# Designing a minibinder against a Lactobacillaceae RNase H type-1 domain-containing protein

Target sequence: MIKIYTDAAVRPIDQQASAGCVIVTDQQQYQLKTALGPMDNHQAEFAAAIWGFEQLQTFQLPPQIVMFYTDSRLVSDAITKNYSHHYAQQLALLNNQLDRFDPVVVQWIPDRDNQGAHHLALQALS

Starting binder sequence: KIRLDGDLFFYILDAAIENGAPPNEKEAVEKLAAAASEKFPGTSDKTIRDAAKVVYQYFREQQ

Predicted structure:
Amino acid sequence: MIKIYTDAAVRPIDQQASAGCVIVTDQQQYQLKTALGPMDNHQAEFAAAIWGFEQLQTFQLPPQIVMFYTDSRLVSDAITKNYSHHYAQQLALLNNQLDRFDPVVVQWIPDRDNQGAHHLALQALS
Amino acid sequence: KIRLDGDLFFYILDAAIENGAPPNEKEAVEKLAAAASEKFPGTSDKTIRDAAKVVYQYFREQQ
Repeated sequence: MIKIYTDAAVRPIDQQASAGCVIVTDQQQYQLKTALGPMDNHQAEFAAAIWGFEQLQTFQLPPQIVMFYTDSRLVSDAITKNYSHHYAQQLALLNNQLDRFDPVVVQWIPDRDNQGAHHLALQALS
Repeated sequence: KIRLDGDLFFYILDAAIENGAPPNEKEAVEKLAAAASEKFPGTSDKTIRDAAKVVYQYFREQQ
């Protein structure tokens, strides 16, 4: 079982966004972060998820269950319903990444349970 | 490609851990799916059975 946590941070004054990602395998924990450029907080949550799964793919791990944790209800709902009214393009890009893994379990968690990914996103903002 | 809601996945997994599952996969999936149907009435039978199958395979691998 692989666990992947993603989160985004957006600086209100200029809309600069960043992503944080924690990947937990049987062997170790990876802590990753990146700048995303300017976008709104919903776009940023999708971009963080897309980027996080891109990083996971580079690890070339054996096929297994992937547990995806997000504090974005918009992202988790979009995946489980396979629909997003305003973010259909972002959902399509995310689905392309998720299709590299089988199965994927998507679990919404409150932000207090996603502090590792959030802290990494904040570090990448500065 | 199977994508599952985590609330459904963990509900079924908790049921398998608490009550066990029959060694026959078809019978086990049926029992696990039945356990979830009452809790998730808006979820299709196919989705519940897919979740039960994934949970059963994971549960058996932990034996």

All structures and binding outcomes described here were computed, not measured in the laboratory.

## V54E

In the V54E variant of the starting binder, predicted recognition of the target was poorer. V54, in the binder's third helix, had rested against target I65 and P103, whereas glutamate reached only P103. A charged side chain probably suited this nonpolar patch less well than valine.

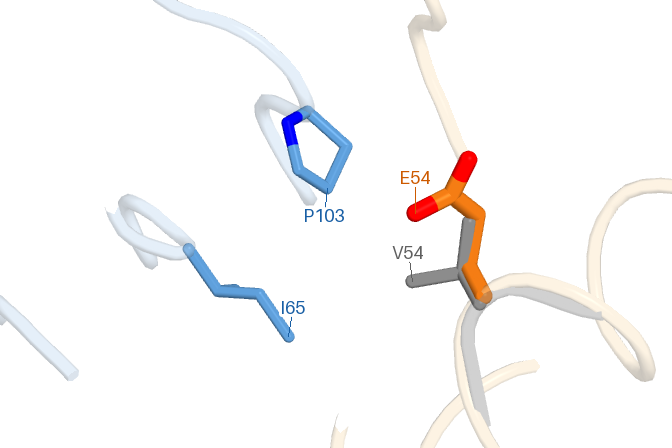
V54E near target I65 and P103, with the old side chain gray, the new one orange and target residues blue. The close-ups each come from a single predicted structure, whose polar contacts are dashed; a bond that most other predictions lack is treated as absent in the text.

## G6Q/V54T

When G6Q/V54T was modeled on the starting binder, the complex was greatly destabilized, and no reliable arrangement emerged. G6, at the start of the binder's first helix, had formed a backbone hydrogen bond with target V106. Glutamine may have crowded this close approach, although the more polar threonine at binder position 54 could also have contributed.

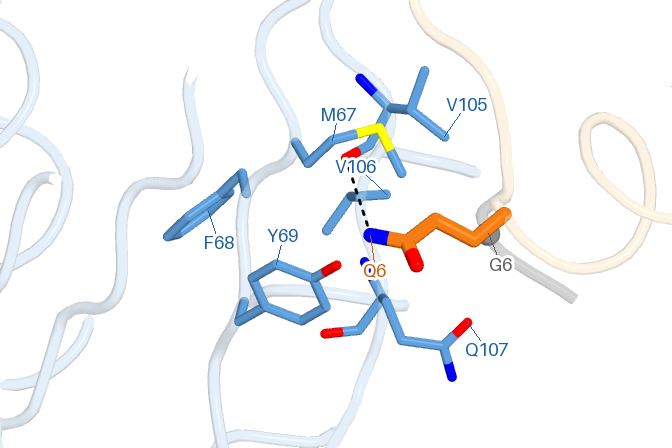
G6Q amid target M67, Y69, V105, V106 and Q107.

## I2L/L4Y

Applied to the starting binder, I2L/L4Y was predicted to disfavor binding. Both positions, in the binder's first strand, kept their backbone pairing with the target strand. However, L2 lost isoleucine's contact with target P103 and the hydrogen bond to D102, while Y4 lay against target P103 instead of V105. Altered side-chain fit was a plausible cause.

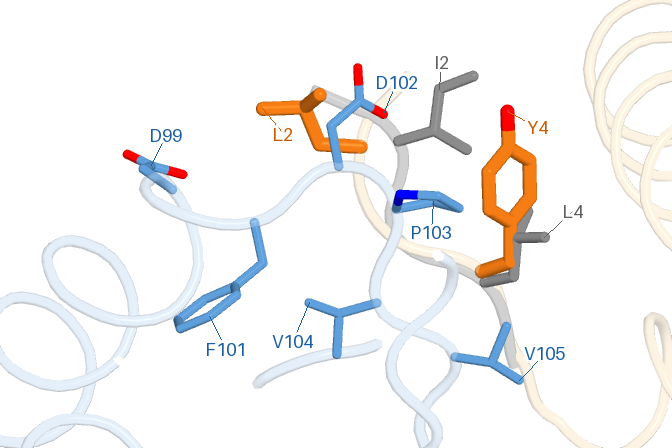
I2L/L4Y beside target D102, P103, V104 and V105.

## R3Q/L4A

In the R3Q/L4A variant, predicted recognition was much poorer than for the starting binder. Binder R3 had hydrogen-bonded to target N95, formed a salt bridge with D99 and touched L98; glutamine kept only the L98 contact. Binder A4 preserved the backbone pairing but fell short of target V105. The two losses could not be weighed separately.

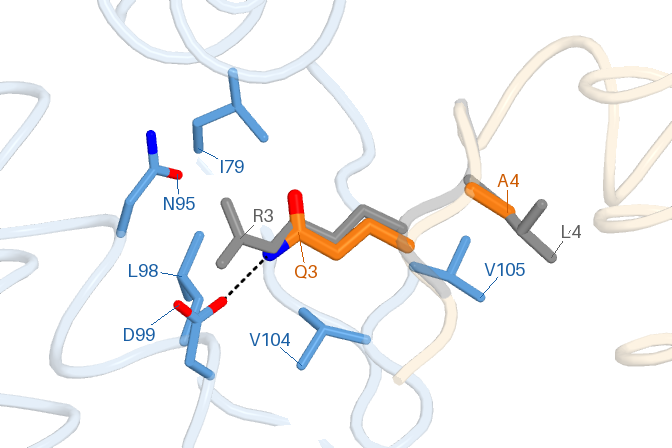
R3Q/L4A with target N95, L98, D99 and V105.

## F10Q/V54A

When F10Q/V54A was modeled, the complex was far less stable than the starting one. F10, in the binder's first helix, had lain against target M67 and Q107, but glutamine found no lasting contact. Binder A54 only grazed target I65 and P103. Both mutations removed nonpolar surface, which probably explained the decline.

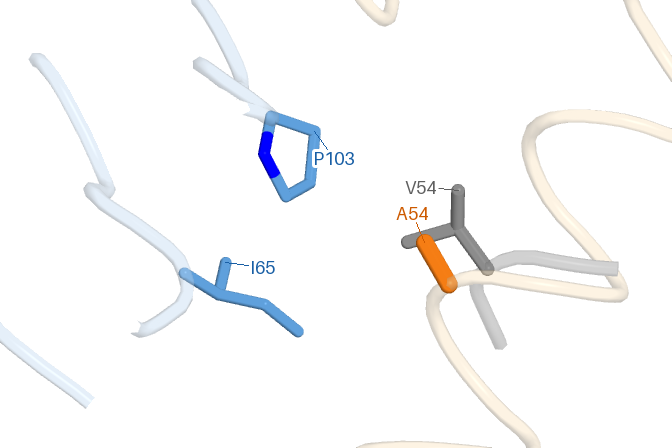
V54A opposite target I65 and P103.

## Y58V

Applied to the starting binder, Y58V was essentially binding-neutral in the prediction. Like tyrosine, valine at this third-helix position touched target M1 and I65, although binder V54 lost its I65 contact. The aromatic ring appeared dispensable, but the mutation offered no clear gain and was not kept.

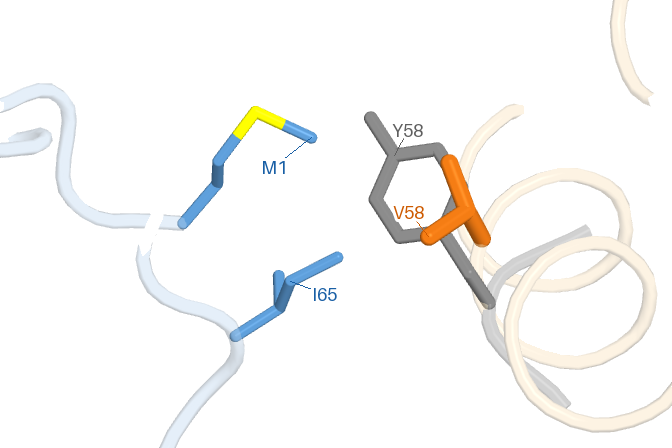
Y58V next to target M1 and I65.

## L4I/Y56L

In the L4I/Y56L variant, predicted recognition was better than for the starting binder. Binder I4 retained leucine's backbone bonds to target V104 and V106 and its contact with V105. Position 56, in the binder's third helix, had no persistent target contact before or after. These contacts did not explain the gain. Both mutations were carried forward into the best design so far.

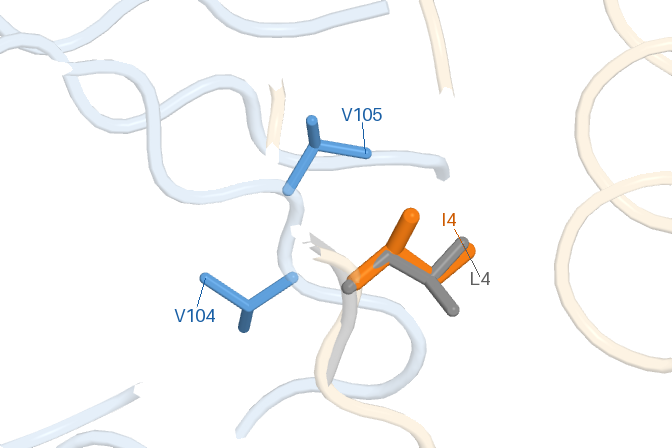
L4I alongside target V104 and V105.

## I4L/F10L

When I4L/F10L was modeled on the best design so far, the complex was destabilized. Restoring leucine at binder position 4 left its contacts unchanged, whereas binder L10 lost target M67 and only brushed Q107. Removal of the broad aromatic ring seemed the likelier cause.

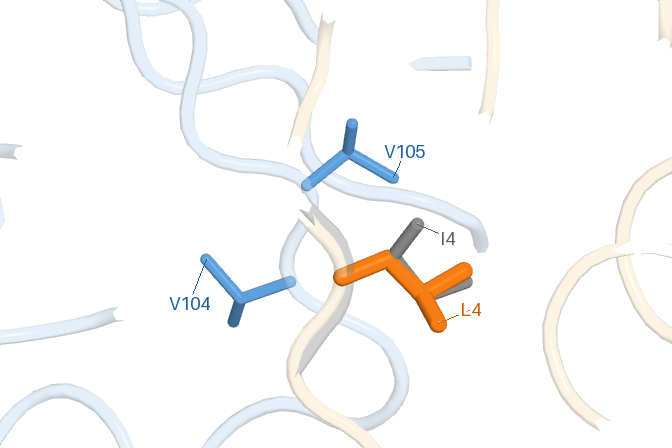
I4L alongside target V104 and V105.

## I2V/F9L

Applied to the best design so far, I2V/F9L was predicted to disfavor binding strongly. Binder V2 kept its contacts with target D102, P103 and V104, and first-helix L9 still touched target M67 and V105. The contacts left the decline unexplained, though the smaller side chains may have filled the interface less completely.

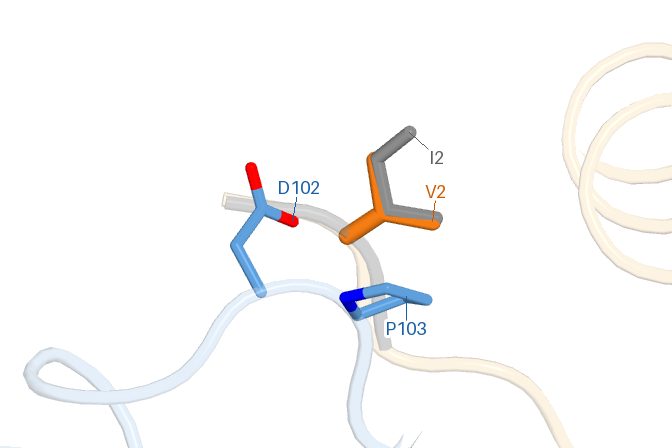
I2V near target D102 and P103.

## F10L

In the F10L variant, predicted recognition was poorer than for the best design so far. The binder again lost its position 10 contact with target M67 and scarcely reached Q107. This mutation was therefore harmful by itself, suggesting that the site needed phenylalanine's reach or flat face as well as hydrophobicity.

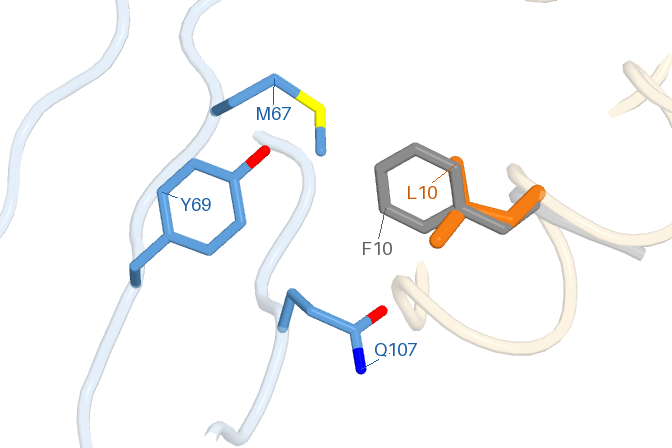
F10L facing target M67, Y69 and Q107.

## G6P

When G6P was modeled on the best design so far, the complex was severely destabilized and had no dependable binding geometry. Proline lacks a backbone amide hydrogen and restricts the chain's conformation. Either property could have disrupted the hydrogen bond between binder G6 and target V106.

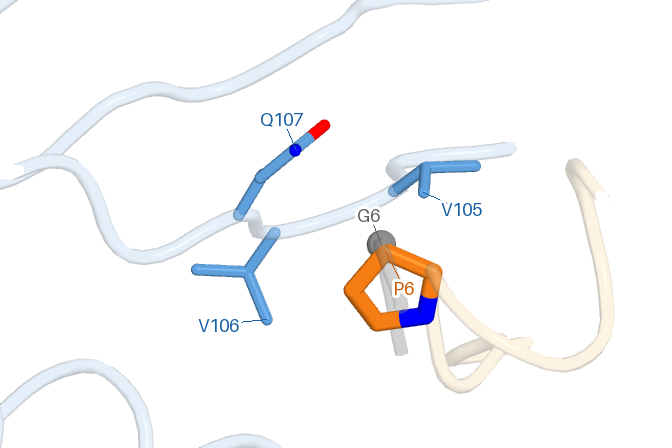
G6P beside target V105, V106 and Q107.

## G6A/D7N

Applied to the best design so far, G6A/D7N strongly disfavored predicted binding. Binder A6 kept the bond to target V106 and added a contact with Q107. The neighboring binder D7 had hydrogen-bonded to Q107 through both backbone and side chain, but N7 made no stable contact. The added methyl group may have displaced these bonds, or asparagine may have supported them poorly.

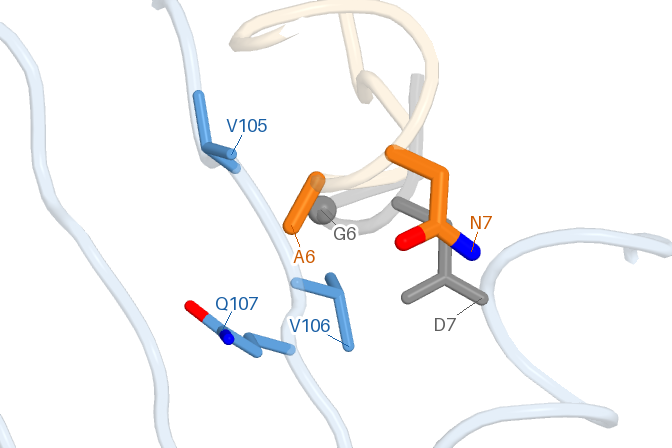
G6A/D7N with target V105, V106 and Q107.

## L32D

In the L32D variant, predicted recognition was better than for the best design so far. Position 32, in the binder's second helix, had no sustained target contact with either side chain. Elsewhere, binder Q57 gained contacts with target I65 and P103, and binder E61 hydrogen-bonded to the target M1 backbone, while binder I4 lost target V105. The benefit was presumably indirect, perhaps through a shift in the binder's helices. L32D was retained.

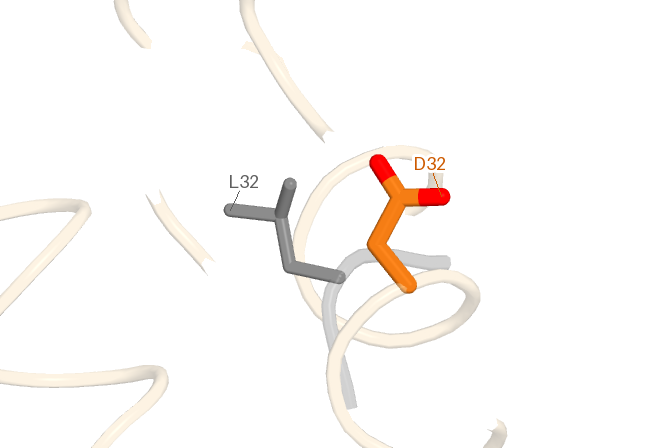
L32D, with no target residue close enough to be drawn.

## F10Q/E61N

When F10Q/E61N was modeled, the complex was less stable than that of the best design so far, which now included L32D. Binder Q10 again failed to replace phenylalanine against target M67 and Q107. E61, in the binder's third helix, had hydrogen-bonded to the backbones of target M1 and I65 and touched Q64; the shorter asparagine only skimmed I65. Either loss could have mattered.

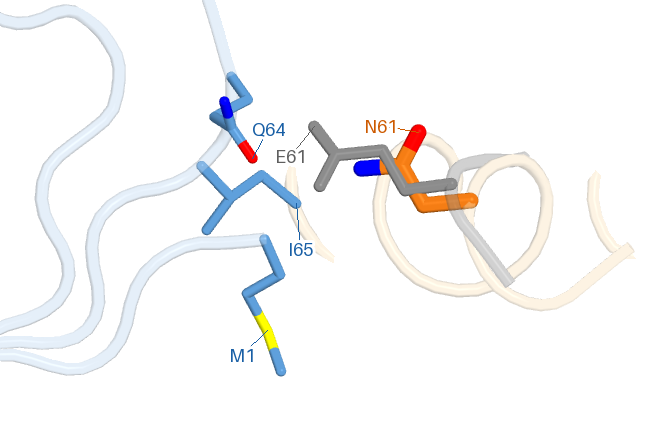
E61N near target M1, Q64 and I65.

## D7N/V54Y

Applied to the best design so far, D7N/V54Y was predicted to be highly unfavorable for binding. Here binder N7 kept both hydrogen bonds to target Q107. Binder Y54 left target I65, stayed on P103 and hydrogen-bonded to D102, while binder K1 and I2 lost their D102 contacts. The bulky ring may have disturbed the binder's strand, though losing the charge at position 7 could also have contributed.

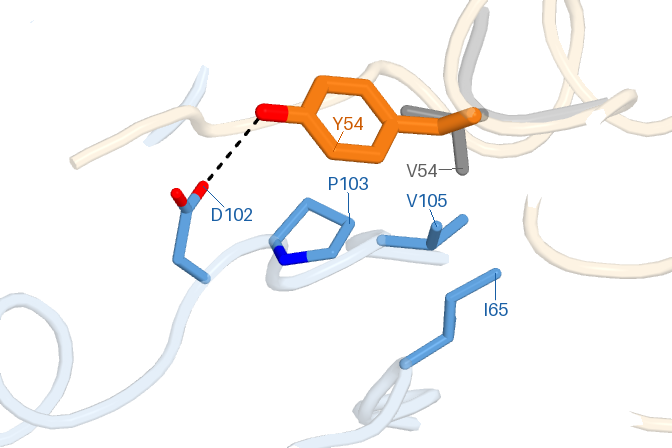
V54Y among target I65, D102, P103 and V105.

## G6A/Q57K

In the G6A/Q57K variant, predicted recognition was much poorer than for the best design so far. Lysine gave up the contacts that Q57, in the binder's third helix, had made with target I65 and P103. Binder A6 again touched target Q107, and binder D7, though unmutated, lost both bonds to it. Their loss in both G6A designs suggested that even a methyl group interfered here.

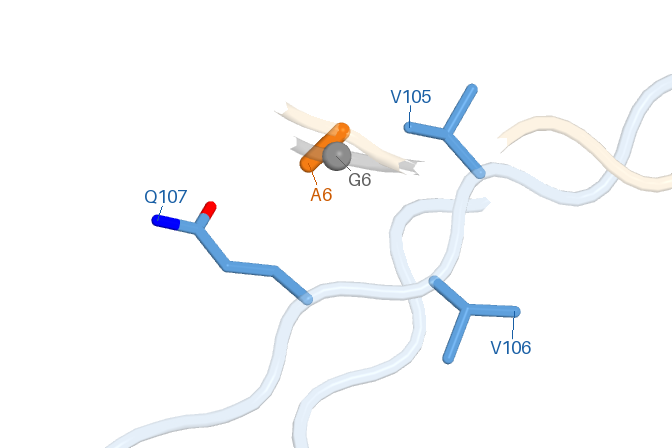
G6A beside target V105, V106 and Q107.

## R3I/I4L

When R3I/I4L was modeled on the best design so far, the complex was stabilized. Binder I3 gave up arginine's bonds to target N95 and D99 and touched only L98, while binder L4 regained contact with target V105. Isoleucine favors strands and suits a leucine neighbor, which may have outweighed the lost polar bonds, but its effect was not isolated. Both mutations were carried forward.

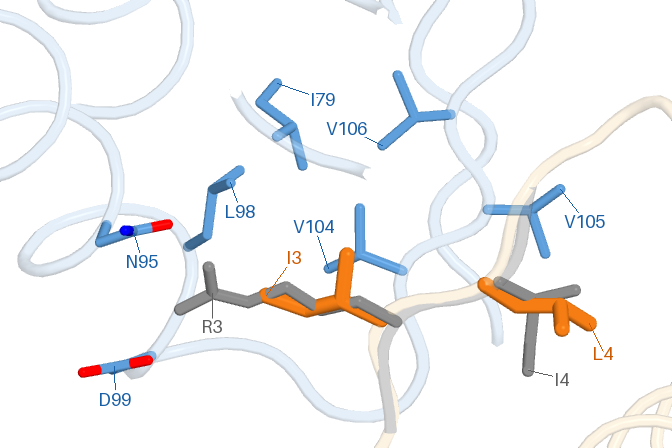
R3I/I4L with target N95, L98, D99 and V105.

## I3R/I12L

Applied to this new best design, I3R/I12L was predicted to disfavor binding sharply. Binder R3 recovered its bonds to target N95 and D99, but binder D5 lost target T80, and binder V54 and Q57 lost target I65. Position 12, in the binder's first helix, had no regular target contact either way, though it may have affected internal packing. The restored polar bonds did not ensure a better prediction.

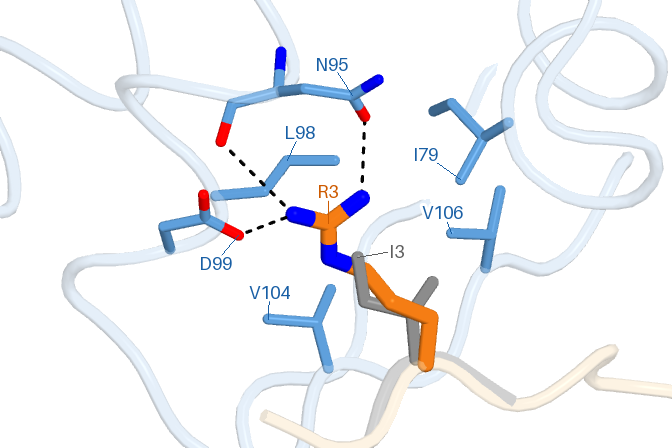
I3R near target N95, L98 and D99.

## V54K/E61F

In the V54K/E61F variant, predicted recognition was far poorer than for the best design so far, and no credible complex formed. Binder K54 put a charge where valine had met target I65 and P103, and the side chain of binder F61 could not reproduce glutamate's hydrogen bonds to the target backbone. Either change might have unseated the third helix.

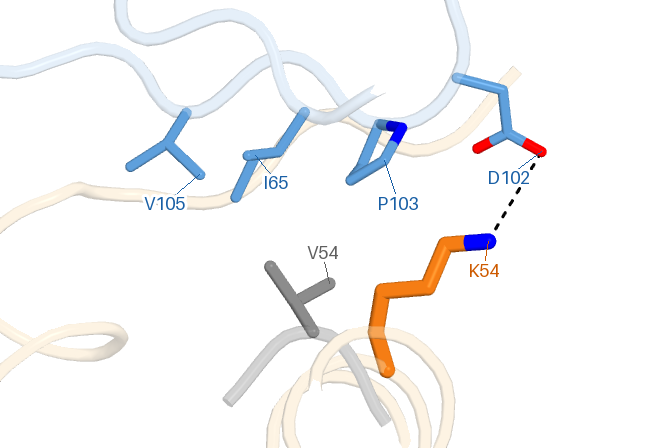
V54K opposite target I65, D102, P103 and V105.

## What the target wants from a binder

The best design overall carried R3I, L32D and Y56L, with position 4 returned to leucine. Its modeled interface was confident, and its predicted binding was far better than that of the starting binder.

Final binder sequence: KIILDGDLFFYILDAAIENGAPPNEKEAVEKDAAAASEKFPGTSDKTIRDAAKVVLQYFREQQ

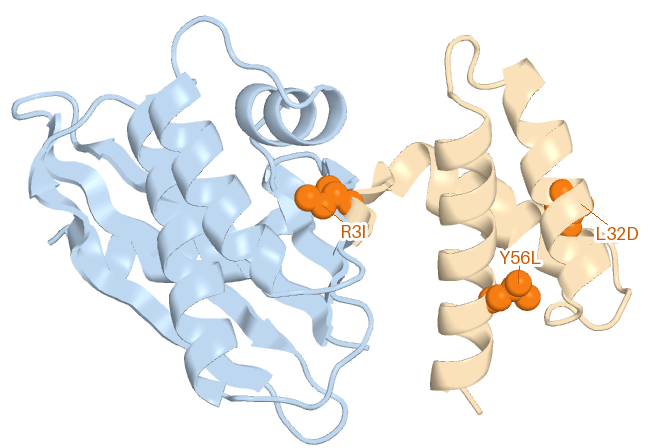
The whole final complex, with the target pale blue, the binder pale orange and side chains that differ from the start as orange spheres.

The predictions favored a binder whose backbone at positions 2, 4 and 6 paired with target V104 and V106. Along this stretch, they favored isoleucine at 2, leucine or isoleucine at 4, and glycine at 6, followed by D7 bonded to target Q107. Isoleucine at 3, against target L98, appeared preferable to arginine, although it was only compared alongside other mutations.

Nonpolar packing supported this pairing. The predictions favored binder F10 against target M67 and Q107, and compact binder V54 against target I65 and P103. The best design also kept F9 on target M67 and V105, Q57 on target I65 and P103, and E61 bonded to the target backbone, though none was tested alone. Binder position 58 tolerated valine, and L32D showed that a mutation away from the interface could help.

The changes to avoid, according to the predictions, were replacing glycine at binder position 6, removing the ring at 10, and placing a charged, very small or bulky residue at 54. Every design containing one of these fared worse, although many also carried a second mutation.